# Mutating a minibinder against a DUF4296 protein

The target is a DUF4296 domain-containing protein from Gammaproteobacteria.

Target sequence: MNLVTLKRSICLVLLTVFMTGPVSAEPPLTPEAYVTIDLSAQAVTVEGIYQRLVRLQENPYDDEDQLRVGQMVQDEVGLIFEEYGVTKTEFLKYGAAHESEINQWLQENPSTASEYDALEQRRTALSNQIRAIKE

Starting binder: MILKYTEEERIINRIILLLLAFIADPKIKDEKKKEKAKKILLEILEKYPQFKDQFMPFLYKNVIQ

A model of the two together, with the target as the first chain:
């Protein structure tokens, strides 16, 4: 393991992100908006995992088809970002910078937090079924 | 769920978000550094494979299971 290289590379990325301060006129994200977008993206992702399972049940060795499903998910999530008027970069930076505010909002909105739980349960079940096919 | 992460998982999740944001940022033109960030991301996902499915929409072709 090259821990020194990992630490140095993480420092470089963090420094670059801090030095590229925002100059955009785009609307700012809020914890609620972030969670709304993230839940939509995660729902698309879980449905994509389901499509991976279905296709593996037909042909367990077609790796290229699995990559096509991944690309379809990426494209659909891109449309979600366009719908909400955010870039992928803005979304990712907000998630990294505002973890505490997002978690606070979820604690105050338990029905929304339970939507994450439902998605995680389905993701886990699907991932287990995929693993069973590939073994 | 986000609220159930251990402290280690929370830190790793944040690092993955920052790496992906750096890679995706069109204002950053340094492709050599972006390529290095992608390699670091792959090393992290190899050690923490539970995040591969979570970040699937943002990952490159070679990291999807």
């Amino acid at each position: 393991m090259n821990l020194v290289t990992l630490k140095r590379s993480i420092c470089l990325v963090l420094l670059t992100v801090f030095m590229t301060g925002p100059v955009s006129a785009e609307p700012p994200l809020t914890p609620e908006a972030y969670v709304t977008i993230d839940l939509s993206a995660q729902a698309v992702t879980v449905e994509g995992i389901y499509q991976r399972l279905v296709r593996l049940q037909e042909n367990p060795y077609d790796d290229e088809d699995q990559l096509r499903v991944g690309q379809m998910v990426q494209d659909e999530v891109g449309l979600i970002f366009e719908e909400y008027g955010v870039t992928k970069t803005e979304f990712l930076k907000y998630g990294a910078a505002h973890e505490s505010e997002i978690n606070q909002w979820l604690q105050e909105n338990p029905s929304t937090a339970s939507e994450y739980d439902a998605l995680e349960q389905r993701r886990t079940a699907l991932s287990n079924q995929i693993r069973a096919i590939k073994e | 769920m986000i609220l159930k992460y251990t402290e280690e998982e929370r830190i790793i999740n944040r690092i993955i978000l920052l790496l992906l944001a750096f890679i995706a940022d069109p204002k950053i033109k340094d492709e050599k550094k972006k390529e290095k960030a992608k390699k670091i991301l792959l090393e992290i996902l190899e050690k923490y494979p539970q995040f591969k499915d979570q970040f699937m929409p943002f990952l490159y072709k070679n990291v999807i299971q």

All structures and mutation outcomes described here are computed predictions, not measurements.

## Met1Lys

Is the binder predicted to bind the target better with Met1Lys?

Prediction: No, far worse than the reference, meaning the best design so far, here the starting binder. Binder Met1, in the N-terminal loop, only grazes target Ala113, Asp117 and Glu120, and lysine sits just as loosely by target Gln42, Tyr116 and Glu120. Binder Met56 loses target Thr45, but these changes hardly explain so large a drop.

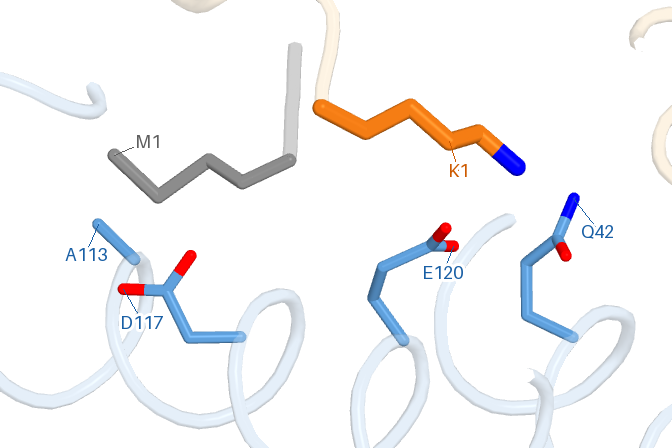
Met1Lys near target Gln42, Ala113, Asp117 and Glu120, with the old side chain gray, the new one orange and target residues blue. In every panel, a dashed line is a polar contact in that particular model; the text counts only contacts that most of the models share.

## Phe58Met

Could you say whether, after Phe58Met, the binder is expected to attach better than before?

Prediction: No, it attaches far less well. In binder helix 3, Phe58 nestles among target Phe81, Lys88, Phe91 and Leu92. Methionine packs against Phe91 alone and makes a backbone hydrogen bond to Lys88, while binder Gln54 and Met56 lose their contacts. This largely hydrophobic pocket probably needs the broad, rigid ring to fill it.

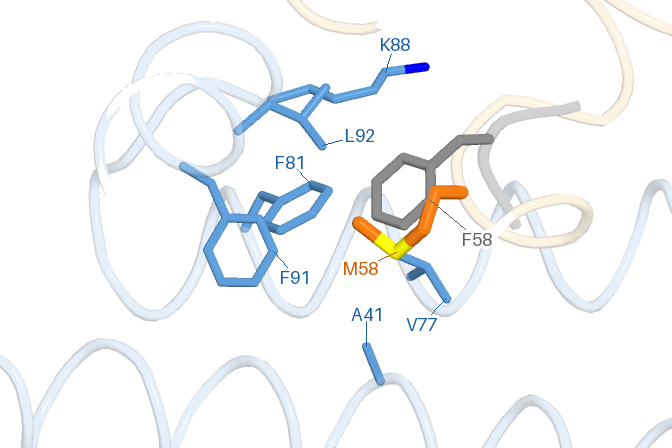
Phe58Met among target Phe81, Lys88, Phe91 and Leu92.

## Gln54Tyr

How is predicted binding affected by Gln54Tyr?

Prediction: Positively, and this candidate becomes the reference. Gln54, in binder helix 3, makes only a backbone hydrogen bond to target Gln42. Tyrosine keeps it, rests against Gln42 and hydrogen-bonds to target Asp38. A ring tipped with a hydroxyl seems to suit this polar patch by supplying both packing surface and a donor.

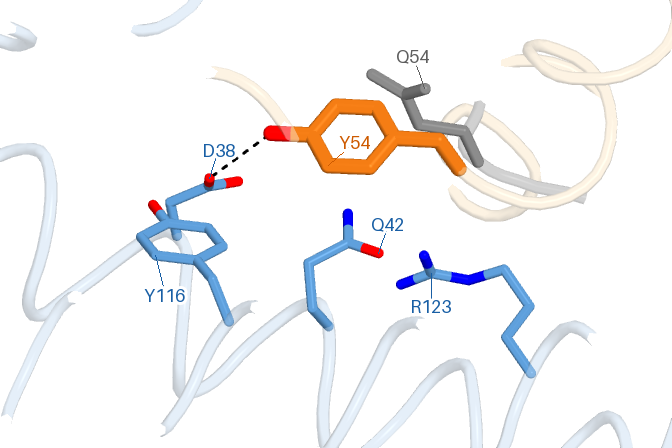
Gln54Tyr with target Asp38, Gln42, Tyr116 and Arg123.

## Arg14Tyr/Asp25Thr/Glu43Lys/Met56Tyr

Does the modelled binder bind better with Arg14Tyr/Asp25Thr/Glu43Lys/Met56Tyr?

Prediction: No, far worse. In the reference, binder Arg14 and Asp25 form salt bridges with target Glu99 and Lys93, binder Met56 lies against target Thr45 and Val73, and binder Glu43 meets target Met1. The candidate cannot be placed reliably, so its contacts are unknown. Losing the charge pairs is one possible cause.

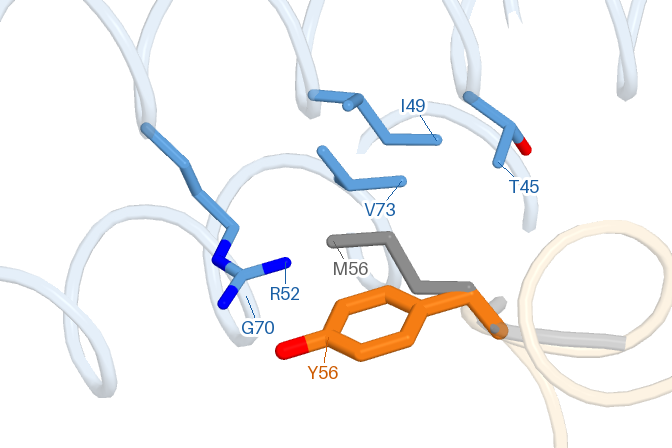
Met56Tyr, laid onto the earlier design's pose, with target Thr45, Ile49 and Val73.

## Leu17Gln

After Leu17Gln, would you expect the binder to attach better?

Prediction: No, about as before, so the reference stands. In binder helix 1, glutamine keeps leucine's packing against target Leu92, Gly95 and Ala96 and adds a hydrogen bond to the Ala96 backbone. Elsewhere, binder Lys4 loses its salt bridge to target Asp117, so gains and losses may cancel.

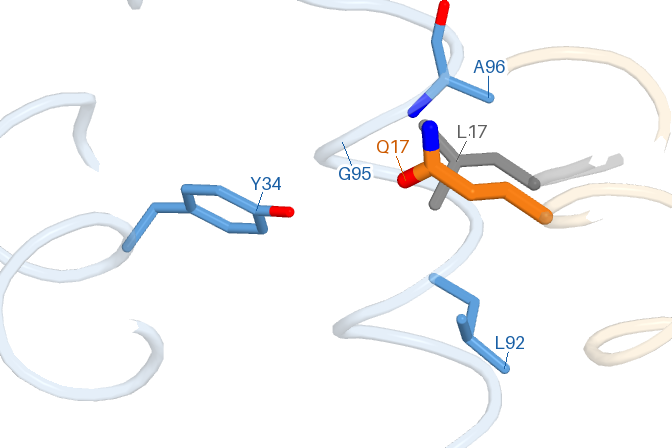
Leu17Gln beside target Tyr34, Leu92, Gly95 and Ala96.

## Lys4Asn

How does Lys4Asn affect predicted binding?

Prediction: It doesn't, really, and the reference is unchanged. Lys4, in the binder's N-terminal loop, forms a salt bridge with target Asp117, which asparagine merely brushes. That pair apparently contributes little, as is common when water competes for the charges.

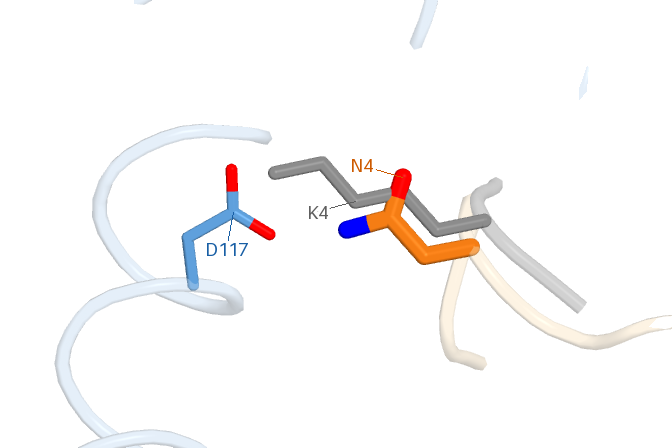
Lys4Asn beside target Asp117.

## Ile2Pro

Is the binder predicted to bind better with Ile2Pro?

Prediction: Yes, better, and Pro2 joins Tyr54 in the reference. This binder loop position trades packing against target Asn103 for target Tyr116. Neighboring binder Met1 gains backbone hydrogen bonds to target Asp38 and Tyr116 and settles against target Glu99. Proline restricts the backbone and often sits well on aromatic rings, so it may hold the terminus in a useful shape.

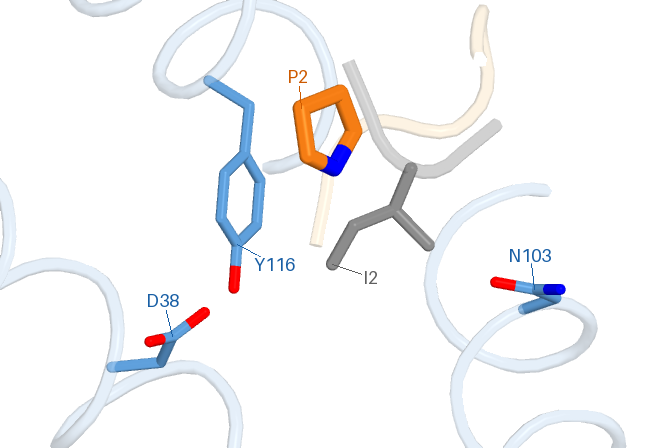
Ile2Pro with target Asp38, Asn103 and Tyr116.

## Ile12Val

Could you say whether Ile12Val makes the modelled binder attach better?

Prediction: No, it attaches about as before, and Ile12 stays. Neither side chain at this position in binder helix 1 keeps a lasting contact with the target, which probably explains why trimming it matters little.

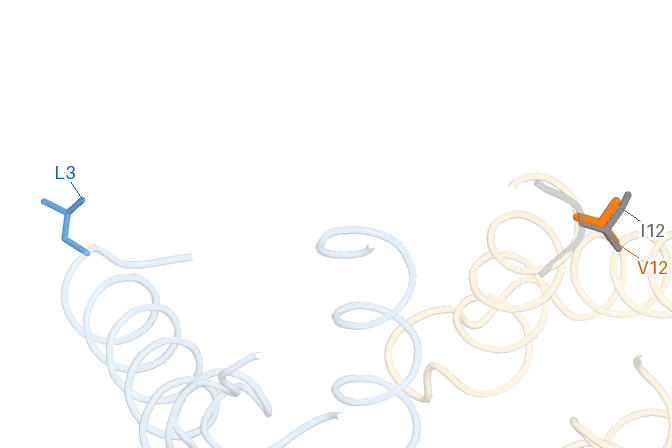
Ile12Val with target Leu3.

## Arg14Asn/Ile15Leu/Leu20Val/Glu43Lys

How is computed binding affected by Arg14Asn/Ile15Leu/Leu20Val/Glu43Lys?

Prediction: Very negatively. In helix 1 of the reference, Arg14 pairs with target Glu99, while Ile15 and Leu20 lean on target Ile10 and Leu92. Binder Glu43, in helix 2, meets target Met1. No trustworthy arrangement emerges for the candidate. It shares both the loss of Arg14 and Glu43Lys with the earlier four-mutation candidate, making either a suspect.

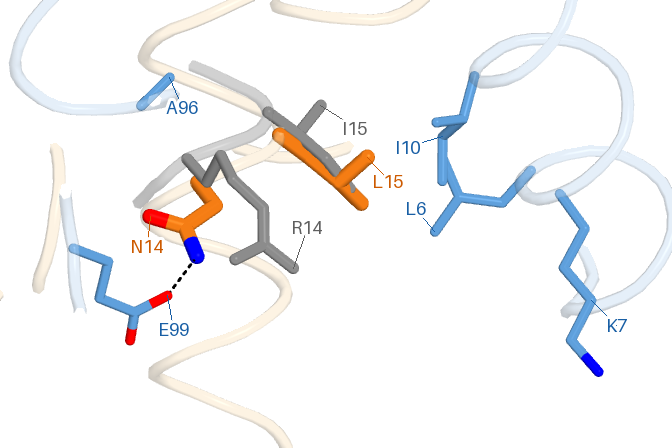
Arg14Asn/Ile15Leu with target Leu6, Ile10, Ala96 and Glu99.

## Met1Arg/Ala24Leu/Tyr54Gln/Phe58Ile

Is the binder expected to bind better with Met1Arg/Ala24Leu/Tyr54Gln/Phe58Ile?

Prediction: No, far worse. Binder Arg1 exchanges methionine's contacts for packing against target Tyr34. Binder Gln54 loses the hydrogen bonds to target Asp38 and Gln42, and binder Ile58 only skims the pocket that phenylalanine fills. Binder Leu24 adds packing against target Lys88, apparently too little to offset changes at three positions already shown to matter.

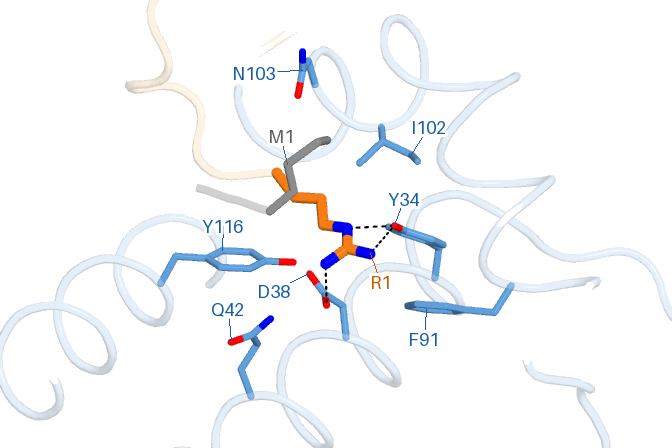
Met1Arg with target Tyr34, Asp38, Asn103 and Tyr116.

## Leu18Lys

After Leu18Lys, is the binder predicted to attach better than before?

Prediction: No, about as before, and Leu18 stays. This leucine in binder helix 1 contacts target Leu14 and Ala96. Lysine scarcely reaches Ala96, and binder Arg14 also loses its packing there. The hydrophobic contact at position 18 therefore seems dispensable.

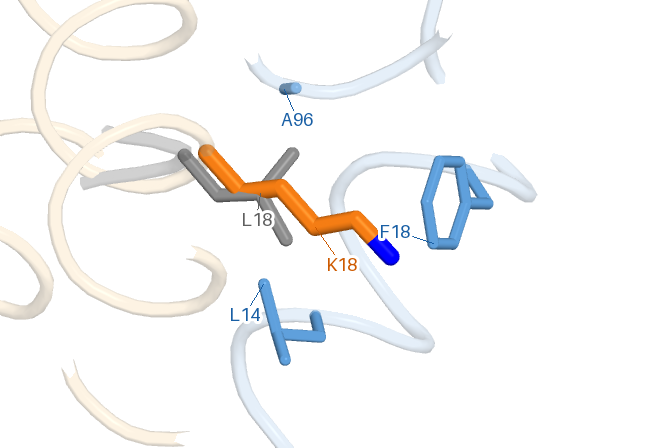
Leu18Lys near target Leu14, Phe18 and Ala96.

## Lys4Asn/Asn13His/Leu17Gln/Ala24Val

How is predicted binding affected by Lys4Asn/Asn13His/Leu17Gln/Ala24Val?

Prediction: Positively, and all four mutations enter the reference. Binder Gln17 keeps leucine's packing and adds hydrogen bonds to target Tyr34 and the Ala96 backbone. Binder Asn4 gives up the salt bridge to target Asp117, binder Val24 loses a backbone hydrogen bond to target Thr89, and position 13 has no stable target contact before or after. Elsewhere, binder Tyr5 gains packing and a hydrogen bond with target Glu120, while binder Met1 and Tyr54 lose their bonds to target Asp38.

Lys4Asn and Leu17Gln are each neutral alone on an earlier reference, so the gain may come from the other mutations or from the combination.

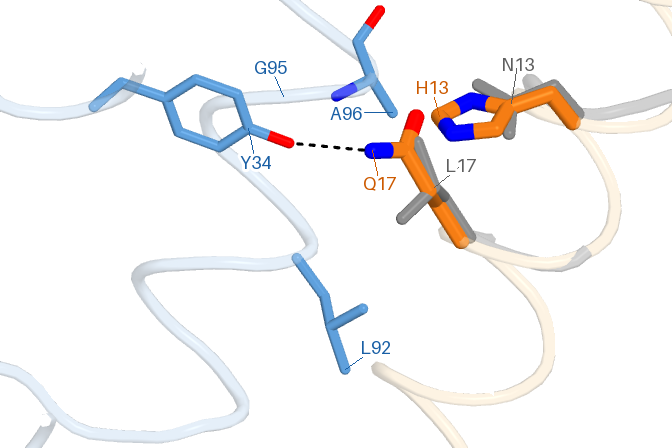
Asn13His/Leu17Gln with target Tyr34, Leu92, Gly95 and Ala96.

## Leu18Trp/Val24Leu/Asp53Trp/Tyr60Thr

Does the modelled binder bind better with Leu18Trp/Val24Leu/Asp53Trp/Tyr60Thr?

Prediction: No, worse. In binder helix 3, Trp53 still lies against target Ile49 and Arg123 but lacks aspartate's salt bridge to target Arg52 and hydrogen bond to Ser127. Binder Thr60 loses tyrosine's packing against target Leu67 and Gly70. Binder Trp18 leaves target Phe18 for Lys93 and Ala97, keeping Ala96, and binder position 24 remains marginal. The losses at 53 and 60 are plausible causes, though neither is isolated.

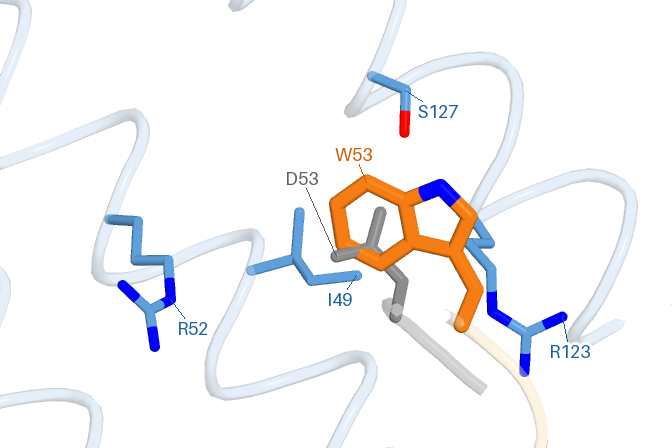
Asp53Trp among target Ile49, Arg52, Arg123 and Ser127.

## Gln17Lys

Could you say whether the binder is expected to attach better after Gln17Lys?

Prediction: No, about as before, so Gln17 stays. In binder helix 1, lysine still covers target Leu92, Gly95 and Ala96 but drops the hydrogen bonds to target Tyr34 and the Ala96 backbone. Leucine, glutamine and lysine all provide that packing, which suggests the hydrogen bonds are optional.

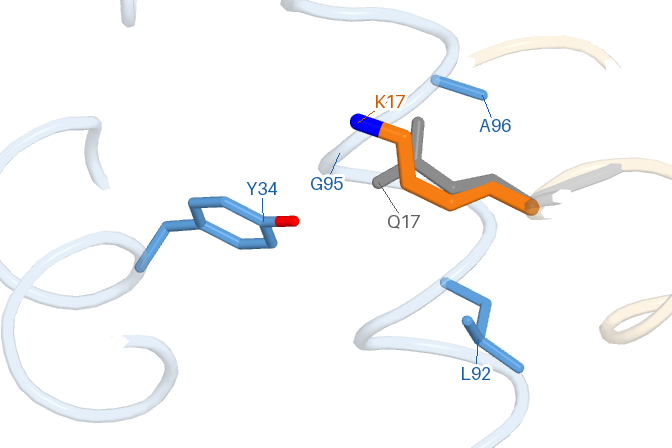
Gln17Lys beside target Tyr34, Leu92, Gly95 and Ala96.

## Leu18Lys/Ala21Thr/Asp53Pro/Tyr60Leu

How does Leu18Lys/Ala21Thr/Asp53Pro/Tyr60Leu affect computed binding?

Prediction: Very negatively. The reference uses Leu18 against target Phe18 and Ala96, Ala21 against target Leu92, Asp53 to pair with target Arg52, and Tyr60 against target Leu67 and Gly70. The candidate's placement is too uncertain to assign contacts. Proline removes the charge at 53 and could distort binder helix 3, but the other mutations may contribute.

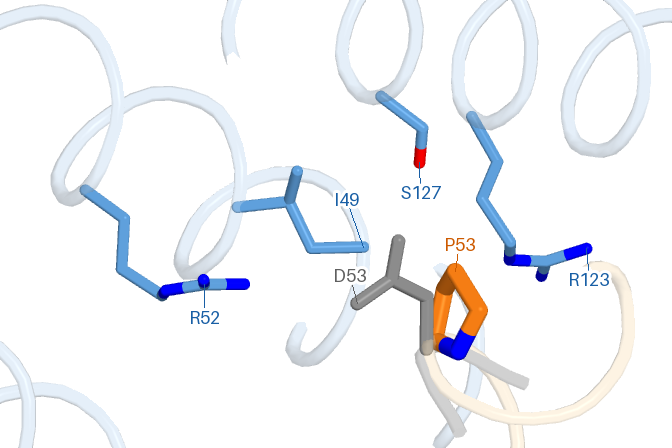
Asp53Pro, laid onto the earlier design's pose, with target Ile49, Arg52, Arg123 and Ser127.

## Tyr5Arg/Leu20Tyr/Lys33Asn/Glu43Met

Is the binder predicted to bind better with Tyr5Arg/Leu20Tyr/Lys33Asn/Glu43Met?

Prediction: No, far worse. In the binder's N-terminal loop, Arg5 loses tyrosine's hold on target Glu120 despite its complementary charge. Binder Tyr20 keeps the contact with target Leu92, and helix 2 positions 33 and 43 have little or no target contact either way. Binder Asp53 also lets go of target Ile49, Arg52 and Ser127, so the drop may reflect loosening at two sites.

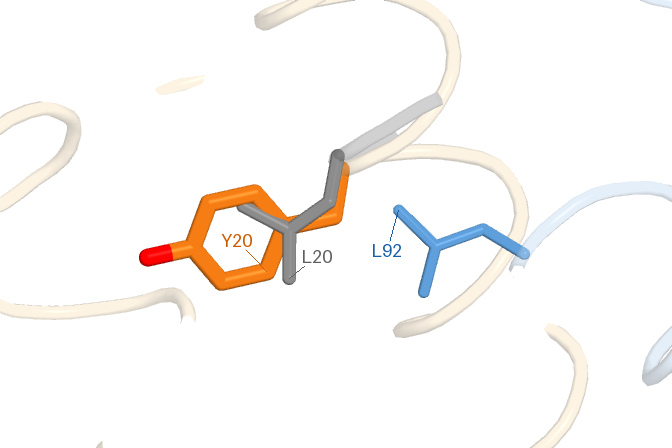
Leu20Tyr beside target Leu92.

## Leu18Phe/Ala21Gly/Glu43Ser/Lys47Asn

After Leu18Phe/Ala21Gly/Glu43Ser/Lys47Asn, would you expect the binder to attach better?

Prediction: No, about as before, and the reference stands. In binder helix 1, position 18 loses target Phe18 and only brushes Ala96, while Gly21 gives up alanine's packing against target Leu92. Binder positions 43 and 47 hardly engage the target before or after. Binder Arg10 and Arg14 gain packing against target Glu99, perhaps compensating.

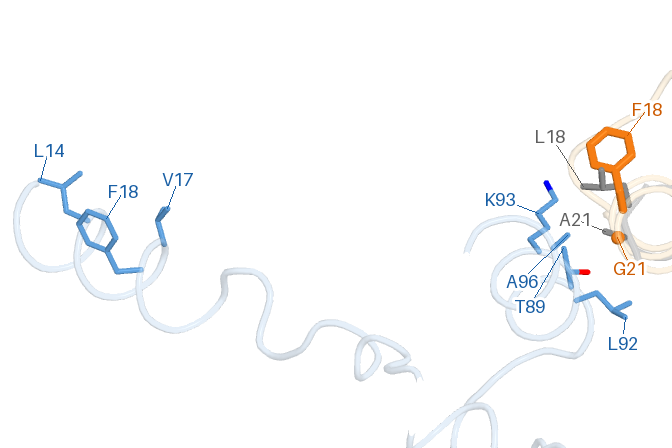
Leu18Phe/Ala21Gly with target Phe18, Thr89, Leu92, Lys93 and Ala96.

## Met1Arg/Leu3Thr/Leu20Ile/Ala21Ser

How is predicted binding affected by Met1Arg/Leu3Thr/Leu20Ile/Ala21Ser?

Prediction: Very negatively. Binder Arg1 forms a salt bridge with target Glu99 and hydrogen bonds to Asp38 and Asn103, but loses methionine's backbone bond to target Tyr116. Binder Thr3 swaps leucine's packing against target Asn103, Leu106 and Gln107 for a hydrogen bond to Asp117. Binder Pro2 and Tyr5 lose target Tyr116 and Glu120, while binder Ile20 and Ser21 retain target Leu92. The new polar bonds seem a poor substitute for the loop's packing.

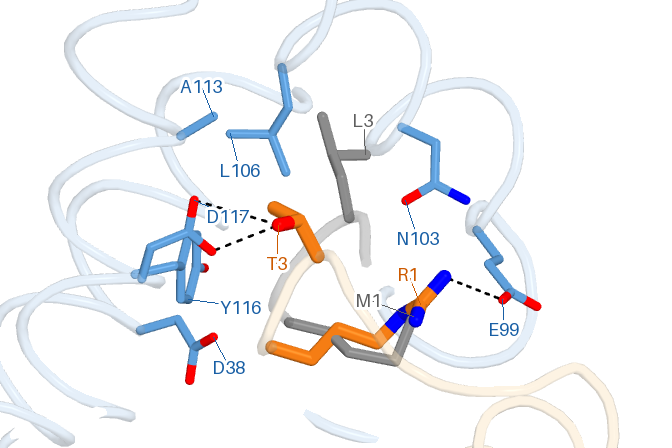
Met1Arg/Leu3Thr with target Asp38, Glu99, Asn103, Leu106, Tyr116 and Asp117.

## Leu45Phe

Does the modelled binder bind better with Leu45Phe?

Prediction: No, about the same, and Leu45 stays. Neither residue at this position in binder helix 2 makes a persistent target contact, so the larger ring presumably adds nothing to the interface.

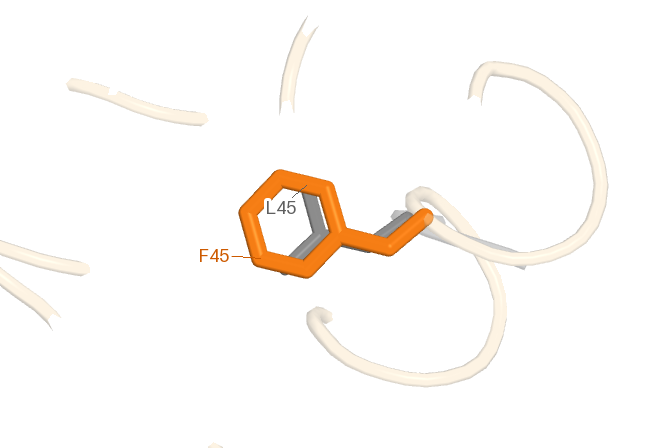
Leu45Phe, with no target residue close enough to be drawn.

## The resulting design

The best design carries Ile2Pro/Lys4Asn/Asn13His/Leu17Gln/Ala24Val/Gln54Tyr. It is predicted to bind far better than the start, with a confidently modelled interface.

Final binder: MPLNYTEEERIIHRIIQLLLAFIVDPKIKDEKKKEKAKKILLEILEKYPQFKDYFMPFLYKNVIQ

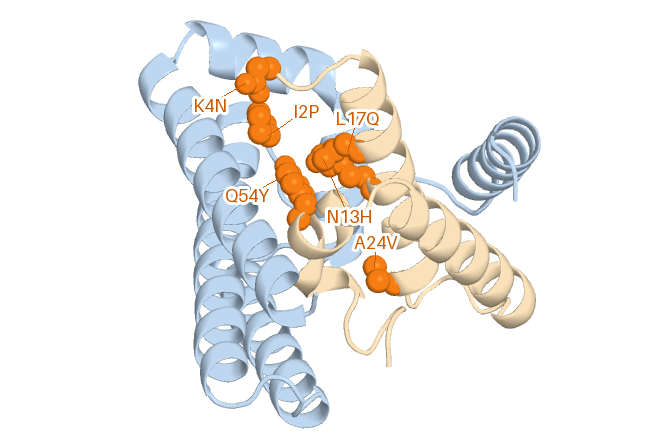
The final complex, with the target pale blue, the binder pale orange and side chains that differ from the start as orange spheres.

## What this target wants from a binder

In binder helix 3, the predictions favor two aromatic side chains, each supported by a single mutation: Phe58 in the pocket of target Phe81, Lys88, Phe91 and Leu92, and Tyr54 against target Gln42. Binder Met56 and Pro57 add nonpolar packing against target Thr45 and Val73. An acidic Asp53 facing target Arg52 also looks valuable, although it changes only alongside other positions.

In the binder's N-terminal loop, they favor close packing by uncharged residues. The evidence is most direct for Met1 and for Pro2 against target Tyr116. Support for binder Leu3 against target Leu106, and binder Tyr5 against target Glu120, comes from combined mutations.

Along binder helix 1 and the loop after it, the favored designs keep Arg10 and Arg14 opposite target Glu99, Leu20 against target Leu92, and Asp25 opposite target Lys93, though none is tested alone. Binder position 17 accepts leucine, glutamine or lysine, and the single mutations at 4, 12, 18 and 45 make little difference.

The predictions argue against a positive side chain at binder position 1 and against replacing the ring at 58 with an aliphatic chain. More tentatively, they disfavor removing the charges at 14 and 53, or trading the N-terminal loop's packing for extra polar bonds.